User: Which surface of this DUF4251 domain-containing protein does the 83-residue minibinder cover?

Target: MKRRFLLLFLALIFVACGSSNRTSEASAEYRQMLEKVQNLDFKIENDWADPAKYSRVNLIGNPNHITFEEDNVEVFLPFFGERQFGGGYGSSGAIEYEGPLKDLEIEEKPGKNQVRIFFRGNNESENMDFRIIVFANGNTNTSVTSSQRDQISYDGQIVKKDPE

Starting binder: SPVEWQKRLREAIQSILREFGMGSLTEKEFMRIYYPALFYAMSPSEAAFQDLYDELQKYRERFGLSEEQIEEIAQRIREAAEQ

Predicted complex (target, then binder):
């Protein structure tokens, strides 16, 4: 186990200390989800996009993902919305990022059977905040904000990464 | 159903792109074109059309396409999205 991962694990233990007497025991389902999240070795695929100003979009059959690999993440998410001033005639392009998990925060919410993940990504043209709620059954909600785009969210689930 | 019409749009775009010699796009490259077209289909506007056109322009030199051919591809995708 890497030292960075161990330190994050210890920090999570300290955060949970004061409220555990009254929370329900984590279910086997919640514990299995939590283990996957703590290892950062999973993928999210989304079934719906929920734009700020437009109707929901069914994504089934259309490739999209957030793929975690240790200290890195790859994001490819469709965008449906308006781009803010400063983009010009640039392509509306998907929300894309590939690189380190900047400012990573993982917050356990055992009383709600959830884990919340935050990280930042950036490229030459924009900075993006990613906020993910993972539910005990593996369903997810991802919210993406950027100074360059309308806010958008996605509903999906954690899935196994390809065995390759 | 909503899934079925999106599938038909995706297939129409694939057919159009193959007709102009763009069949070798990766799935990710194809999706960069498809998603603006899907957005146009859901919420037609000149801004959404311009985004589709701008994406297609990225491939003009790679596939040896003229400006007129890019305009034709974009217009045919626009027409498919309006079905």
């Amino acid at each position: 186990m890497k030292r960075r991962f161990l330190l994050l694990f210890l920090a999570l233990i300290f955060v949970a200390c004061g409220s555990s007497n009254r929370t329900s025991e984590a279910s086997a389902e919640y514990r299995q989800m939590l283990e996957k999240v703590q290892n950062l070795d999973f993928k999210i695929e989304n079934d719906w996009a929920d734009p700020a100003k437009y109707s929901r979009v069914n994504l089934i059959g259309n490739p999209n993902h957030i793929t975690f690999e240790e200290d890195n993440v790859e994001v490819f998410l469709p965008f449906f919305g308006e781009r803010q001033f400063g983009g010009g005639y640039g392509s509306s392009g998907a929300i894309e990022y590939e690189g380190p998990l900047k400012d990573l925060e993982i917050e356990e919410k055992p009383g709600k059977n959830q884990v919340r993940i935050f990280f930042r990504g950036n490229n030459e043209s924009e900075n993006m905040d990613f906020r993910i709620i993972v539910f005990a059954n593996g369903n997810t909600n991802t919210s993406v904000t950027s100074s360059q785009r309308d806010q958008i969210s996605y509903d999906g689930q954690i899935v196994k990464k390809d065995p390759e | 159903s909503p899934v079925e019409w999106q599938k038909r749009l995706r297939e129409a775009i694939q057919s159009i792109l193959r007709e102009f010699g763009m069949g070798s796009l990766t799935e990710k490259e194809f999706m960069r074109i498809y998603y603006p077209a899907l957005f146009y289909a859901m919420s037609p506007s000149e801004a959404a059309f311009q985004d589709l056109y701008d994406e297609l322009q990225k491939y003009r030199e790679r596939f040896g396409l003229s400006e007129e051919q890019i305009e034709e591809i974009a217009q045919r995708i626009r027409e498919a999205a309006e079905q």

Expert: It covers a patch of strands, including target E74, F76, P78 and E96, and neighbouring loops bearing Y54, N62, P63 and F80. The binder's second helix supplies most contacts. All structures and binding effects here are computed, and would need confirming by experiment.

User: Label the binder substitution W5F as a gain, a loss or neutral for binding.

Expert: A predicted gain, so W5F becomes the running best. Neither ring at this helix 1 position touches the target steadily. Binder M42 gains contact with target F80, so the effect may be indirect, but the contacts leave the cause unclear.

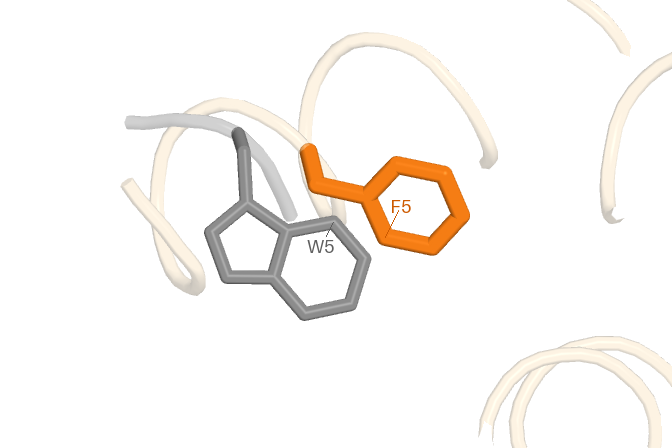
W5F is shown with the old side chain gray and the new one orange; target residues, blue in close-ups, are too distant to appear. Throughout, dashed lines are the polar contacts of just the one model drawn; the text goes by what most predictions agree on, which may be fewer bonds.

User: Would you expect K28F with M42L to destabilise the complex?

Expert: No, predicted stability stays about the same, and neither is kept. In helix 2, F28 gives up lysine's salt bridge to target E74, keeps F76 and adds P63 and H65. L42 meets target V57 and F80 as methionine does. New packing may offset the lost charge pair.

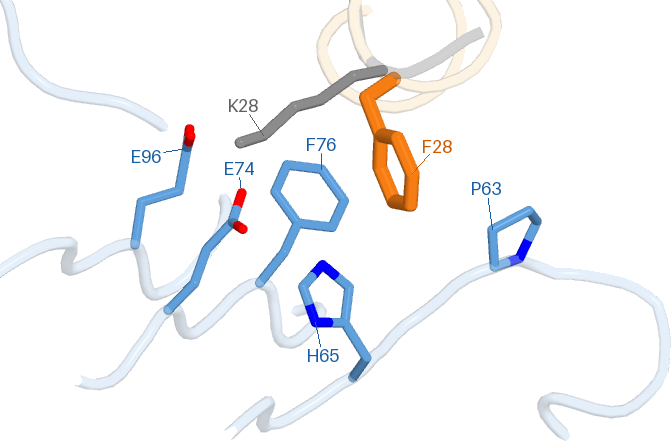
K28F is shown with target P63, H65, E74, F76 and E96.

User: Report the expected outcome of R10K relative to the running best.

Expert: Likely comparable, so R10 stays. Lysine at this helix 1 position keeps the hydrogen bond to target N62 and adds one to the G61 backbone. Binder P36 gains contact with target G93, while binder Y35 loses a bond to the target N62 backbone, perhaps an even trade.

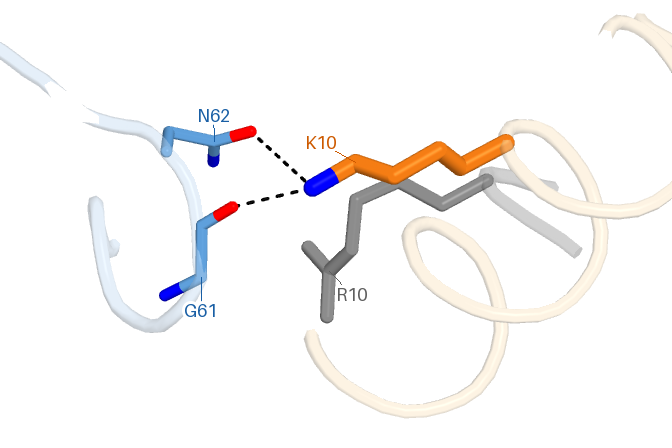
R10K is shown beside target G61 and N62.

User: Would E55K bind more weakly than the running best, or more strongly?

Expert: More weakly, by prediction, so it is dropped. E55 in helix 3 has no steady target contact, and lysine only grazes target S91 and G93. Binder D51 also gains contact with S91. These changes do not explain the loss.

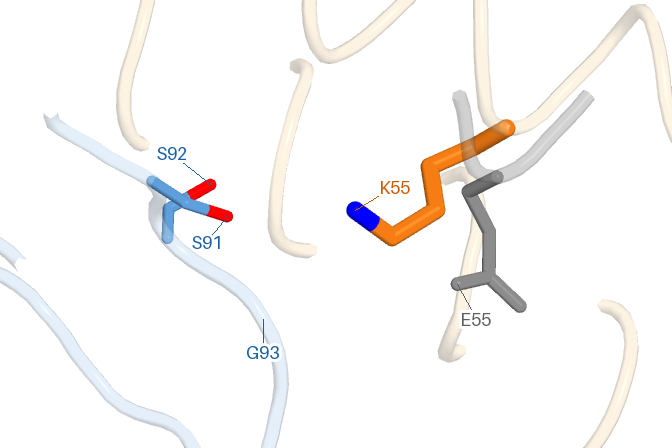
E55K is shown near target S91, S92 and G93.

User: True or false: R32K with F39L strengthens binding.

Expert: False; predicted binding gets much weaker, and both helix 2 substitutions are dropped. K32 retains arginine's salt bridge to target E96 and its contact with F76, adding A94. L39 keeps target Y54 but loses F80 and G81, and binder M42 also loses F80. Leucine may lack the ring's reach, though this trial cannot divide the blame.

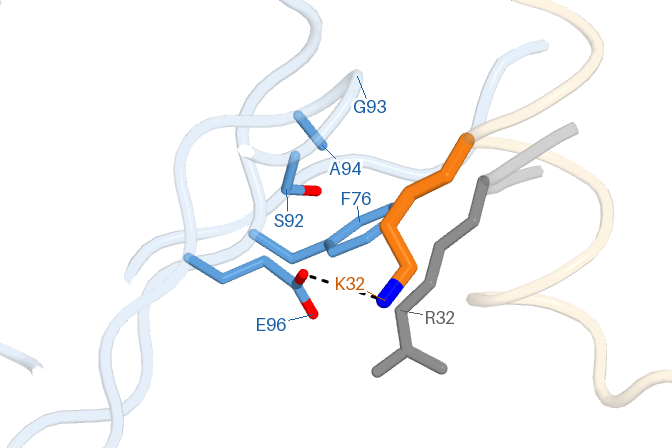
R32K is shown with target F76, A94 and E96.

User: Could R10Q cost the binder some of its grip?

Expert: Yes, the modelled grip loosens greatly, so R10 stays. Glutamine still hydrogen-bonds to target N62. Binder Y35 loses its bond to that residue's backbone, but this also happens with the harmless R10K. Since lysine is tolerated and glutamine is not, positive charge may be what matters.

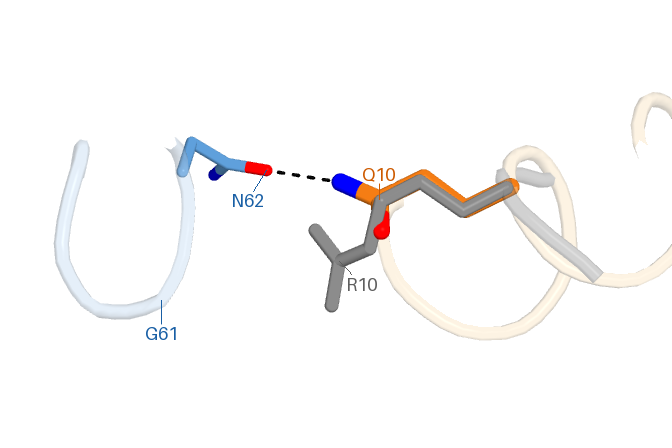
R10Q is shown beside target G61 and N62.

User: Is Q57K a gain, a loss or neutral?

Expert: Neutral in the predictions, and it is not kept. Neither side chain at this helix 3 position makes steady contact with the target, which probably explains the indifference.

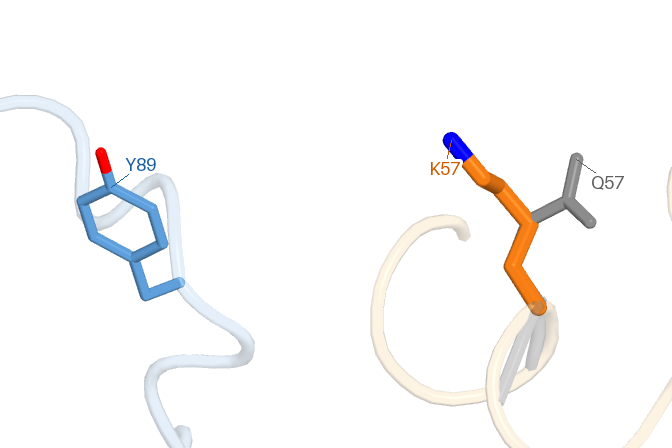
Q57K is shown with target Y89.

User: Would you expect P36I to destabilise the complex?

Expert: No, the complex is predicted to be much more stable, and P36I joins W5F in the running best. Proline has no steady target contact, whereas isoleucine rests against target G93. Binder R32, Y35 and D51 also gain contacts along that loop, although binder Q6 and Y35 lose hydrogen bonds to target N62. A branched hydrophobic group plausibly fits against glycine's exposed backbone, and removing proline may steady helix 2.

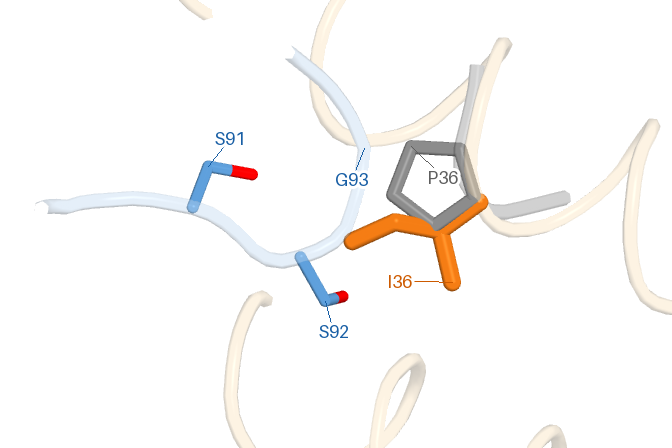
P36I is shown with target S91, S92 and G93.

User: Report the expected outcome of R10K on this new running best.

Expert: Likely comparable again, and it is not adopted here. Lysine keeps the bond to target N62 and adds the G61 backbone, so an extra hydrogen bond need not improve predicted binding.

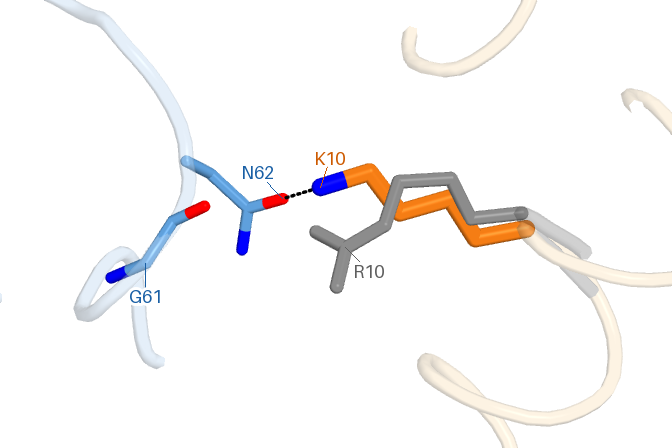
R10K is shown with target G61 and N62.

User: Would K58S bind more weakly or more strongly?

Expert: Probably neither; predicted binding is roughly equal, and K58 stays. The short serine loses lysine's hydrogen bond from helix 3 to the target G90 backbone, suggesting that this bond contributes little.

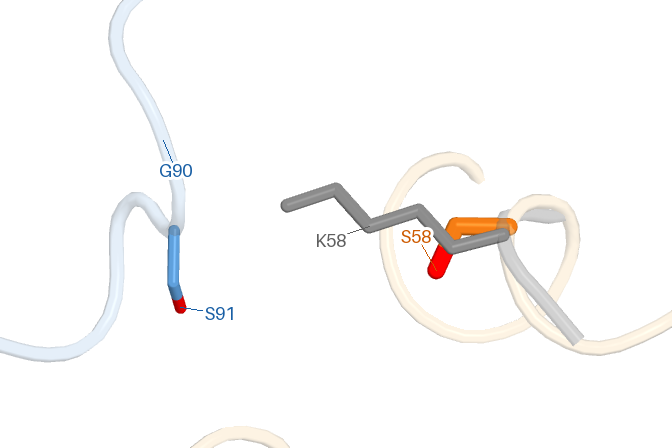
K58S is shown near target G90 and S91.

User: True or false: Y34T with L38K strengthens binding.

Expert: False; predicted binding is far weaker, and the pair is dropped. In helix 2, Y34 brushes target N62 and L38 lies against target F80. The variant cannot be placed reliably on the target, so its contacts are unknown. A charge beside F80 could be costly, as could shrinking the tyrosine, but neither is tested alone.

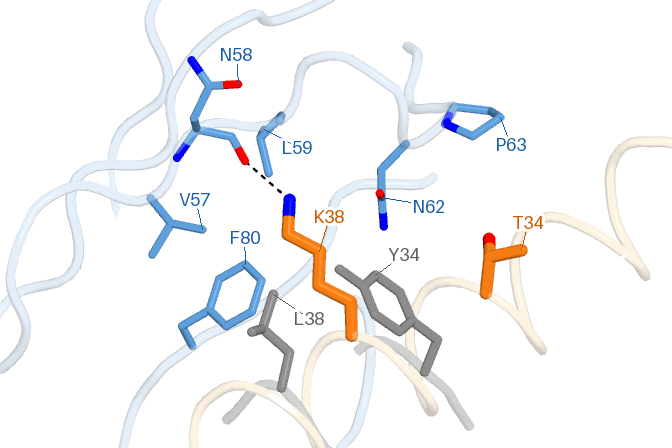
L38K and Y34T are shown with target V57, N62, P63 and F80.

User: Could Y35M cost the binder some grip?

Expert: Yes, the predicted grip loosens, so Y35 stays. From helix 2, tyrosine touches target N62, F76, P78, F80 and G93 and hydrogen-bonds to the P63 backbone. Methionine adds target A94 but loses N62, F76 and that bond. The site seems to suit a broad ring with a polar tip.

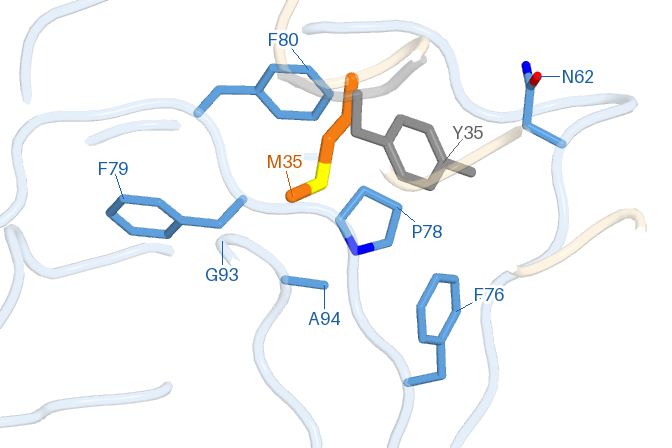
Y35M is shown among target N62, F76, P78, F80, G93 and A94.

User: Label K28F with R32K as gain, loss or neutral.

Expert: A large predicted loss, so neither is kept. F28 again trades the target E74 salt bridge for P63 and H65. K32 keeps the bridge to target E96 but shifts from F76 and S91 to G93 and A94. Both variants containing R32K fare badly, while K28F is tolerated alongside M42L. That hints that arginine's flat, charged end matters, although no trial isolates it.

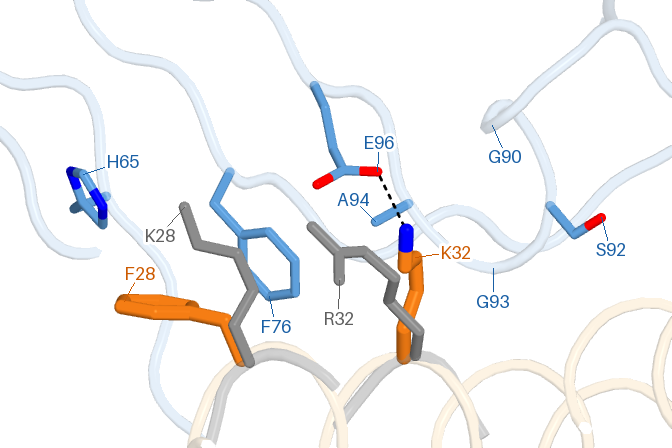
R32K and K28F are shown with target H65, F76, G93, A94 and E96.

User: Would you expect I36Q with F39G to destabilise the complex?

Expert: Yes, the modelled complex is greatly destabilised, and both are dropped. Q36 replaces packing against target G93 with a hydrogen bond to the S92 backbone. G39 loses the ring that covers target Y54, F80 and G81, and only skims F80 and S92. Lost hydrophobic contact and glycine's flexibility in a helix could both contribute.

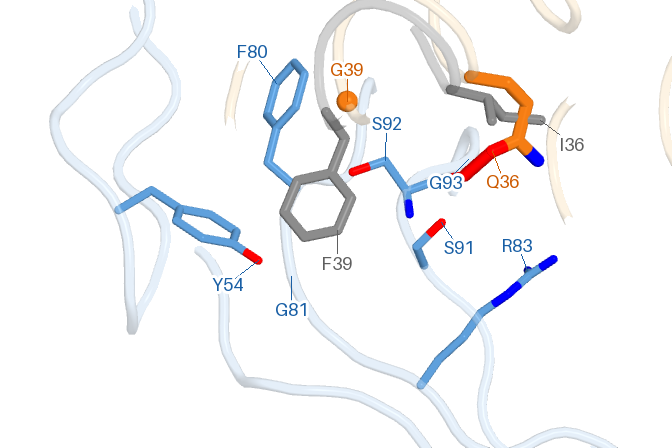
I36Q and F39G are shown with target Y54, F80, G81, S92 and G93.

User: Report the expected outcome of K58E relative to the running best.

Expert: Likely comparable, so K58 remains. Glutamate loses the bond to the target G90 backbone, as serine does. With even charge reversal tolerated, this position appears to matter little.

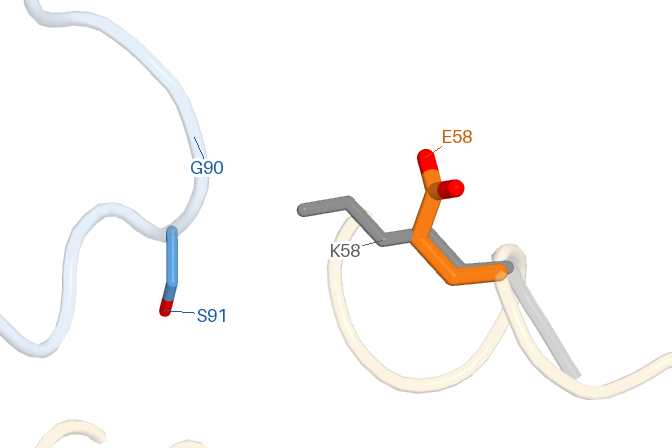
K58E is shown near target G90 and S91.

User: Would R10K with M31A bind more weakly or more strongly?

Expert: More strongly, by prediction, and both enter the running best. K10 again bonds to target G61 and N62. In helix 2, A31 keeps target P63 and F76 but gives up methionine's contact with N62, while binder S43 gains a hydrogen bond to target Y54. R10K alone is neutral on the same background, so M31A probably drives the gain, at least alongside K10. A smaller side chain may let the helix settle better.

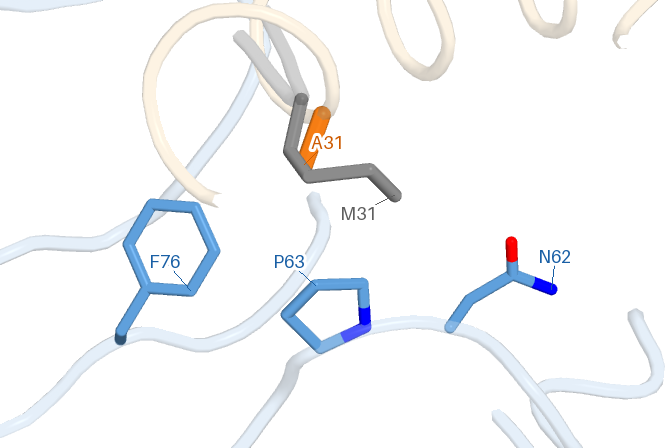
M31A is shown with target N62, P63 and F76.

User: Which design ranks best overall?

Expert: The one carrying W5F, R10K, M31A and P36I, which is predicted to bind far better than the start.

Its sequence: SPVEFQKRLKEAIQSILREFGMGSLTEKEFARIYYIALFYAMSPSEAAFQDLYDELQKYRERFGLSEEQIEEIAQRIREAAEQ

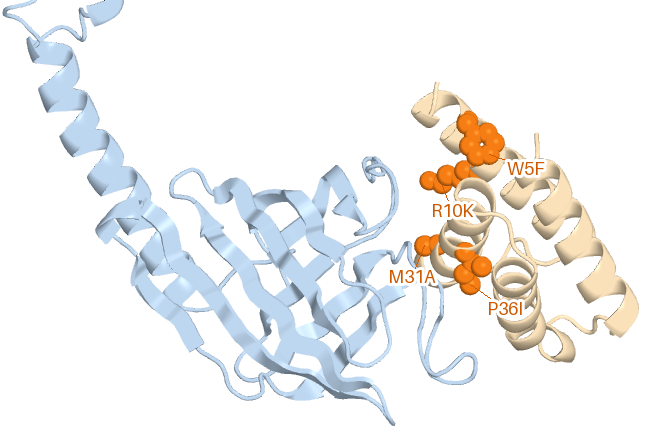
The final complex is shown with the target pale blue, the binder pale orange and side chains that differ from the start as orange spheres.

User: What does this target want from a binder?

Expert: The predictions favor an interface carried by helix 2, with a small residue at 31 against target P63 and F76, tyrosine at 35 spanning target N62, F76 and P78, and isoleucine at 36 against target G93. Paired substitutions suggest, less directly, keeping binder Y34, hydrophobic L38 and aromatic F39 against target F80, and binder R32 beside target E96.

In helix 1 they favor a positive side chain at 10, and phenylalanine over tryptophan at 5. Binder positions 57 and 58 tolerate the changes tried. The predictions argue against glutamine at 10, methionine at 35, lysine at 55, and combinations that shrink F39 or put a charge at 38.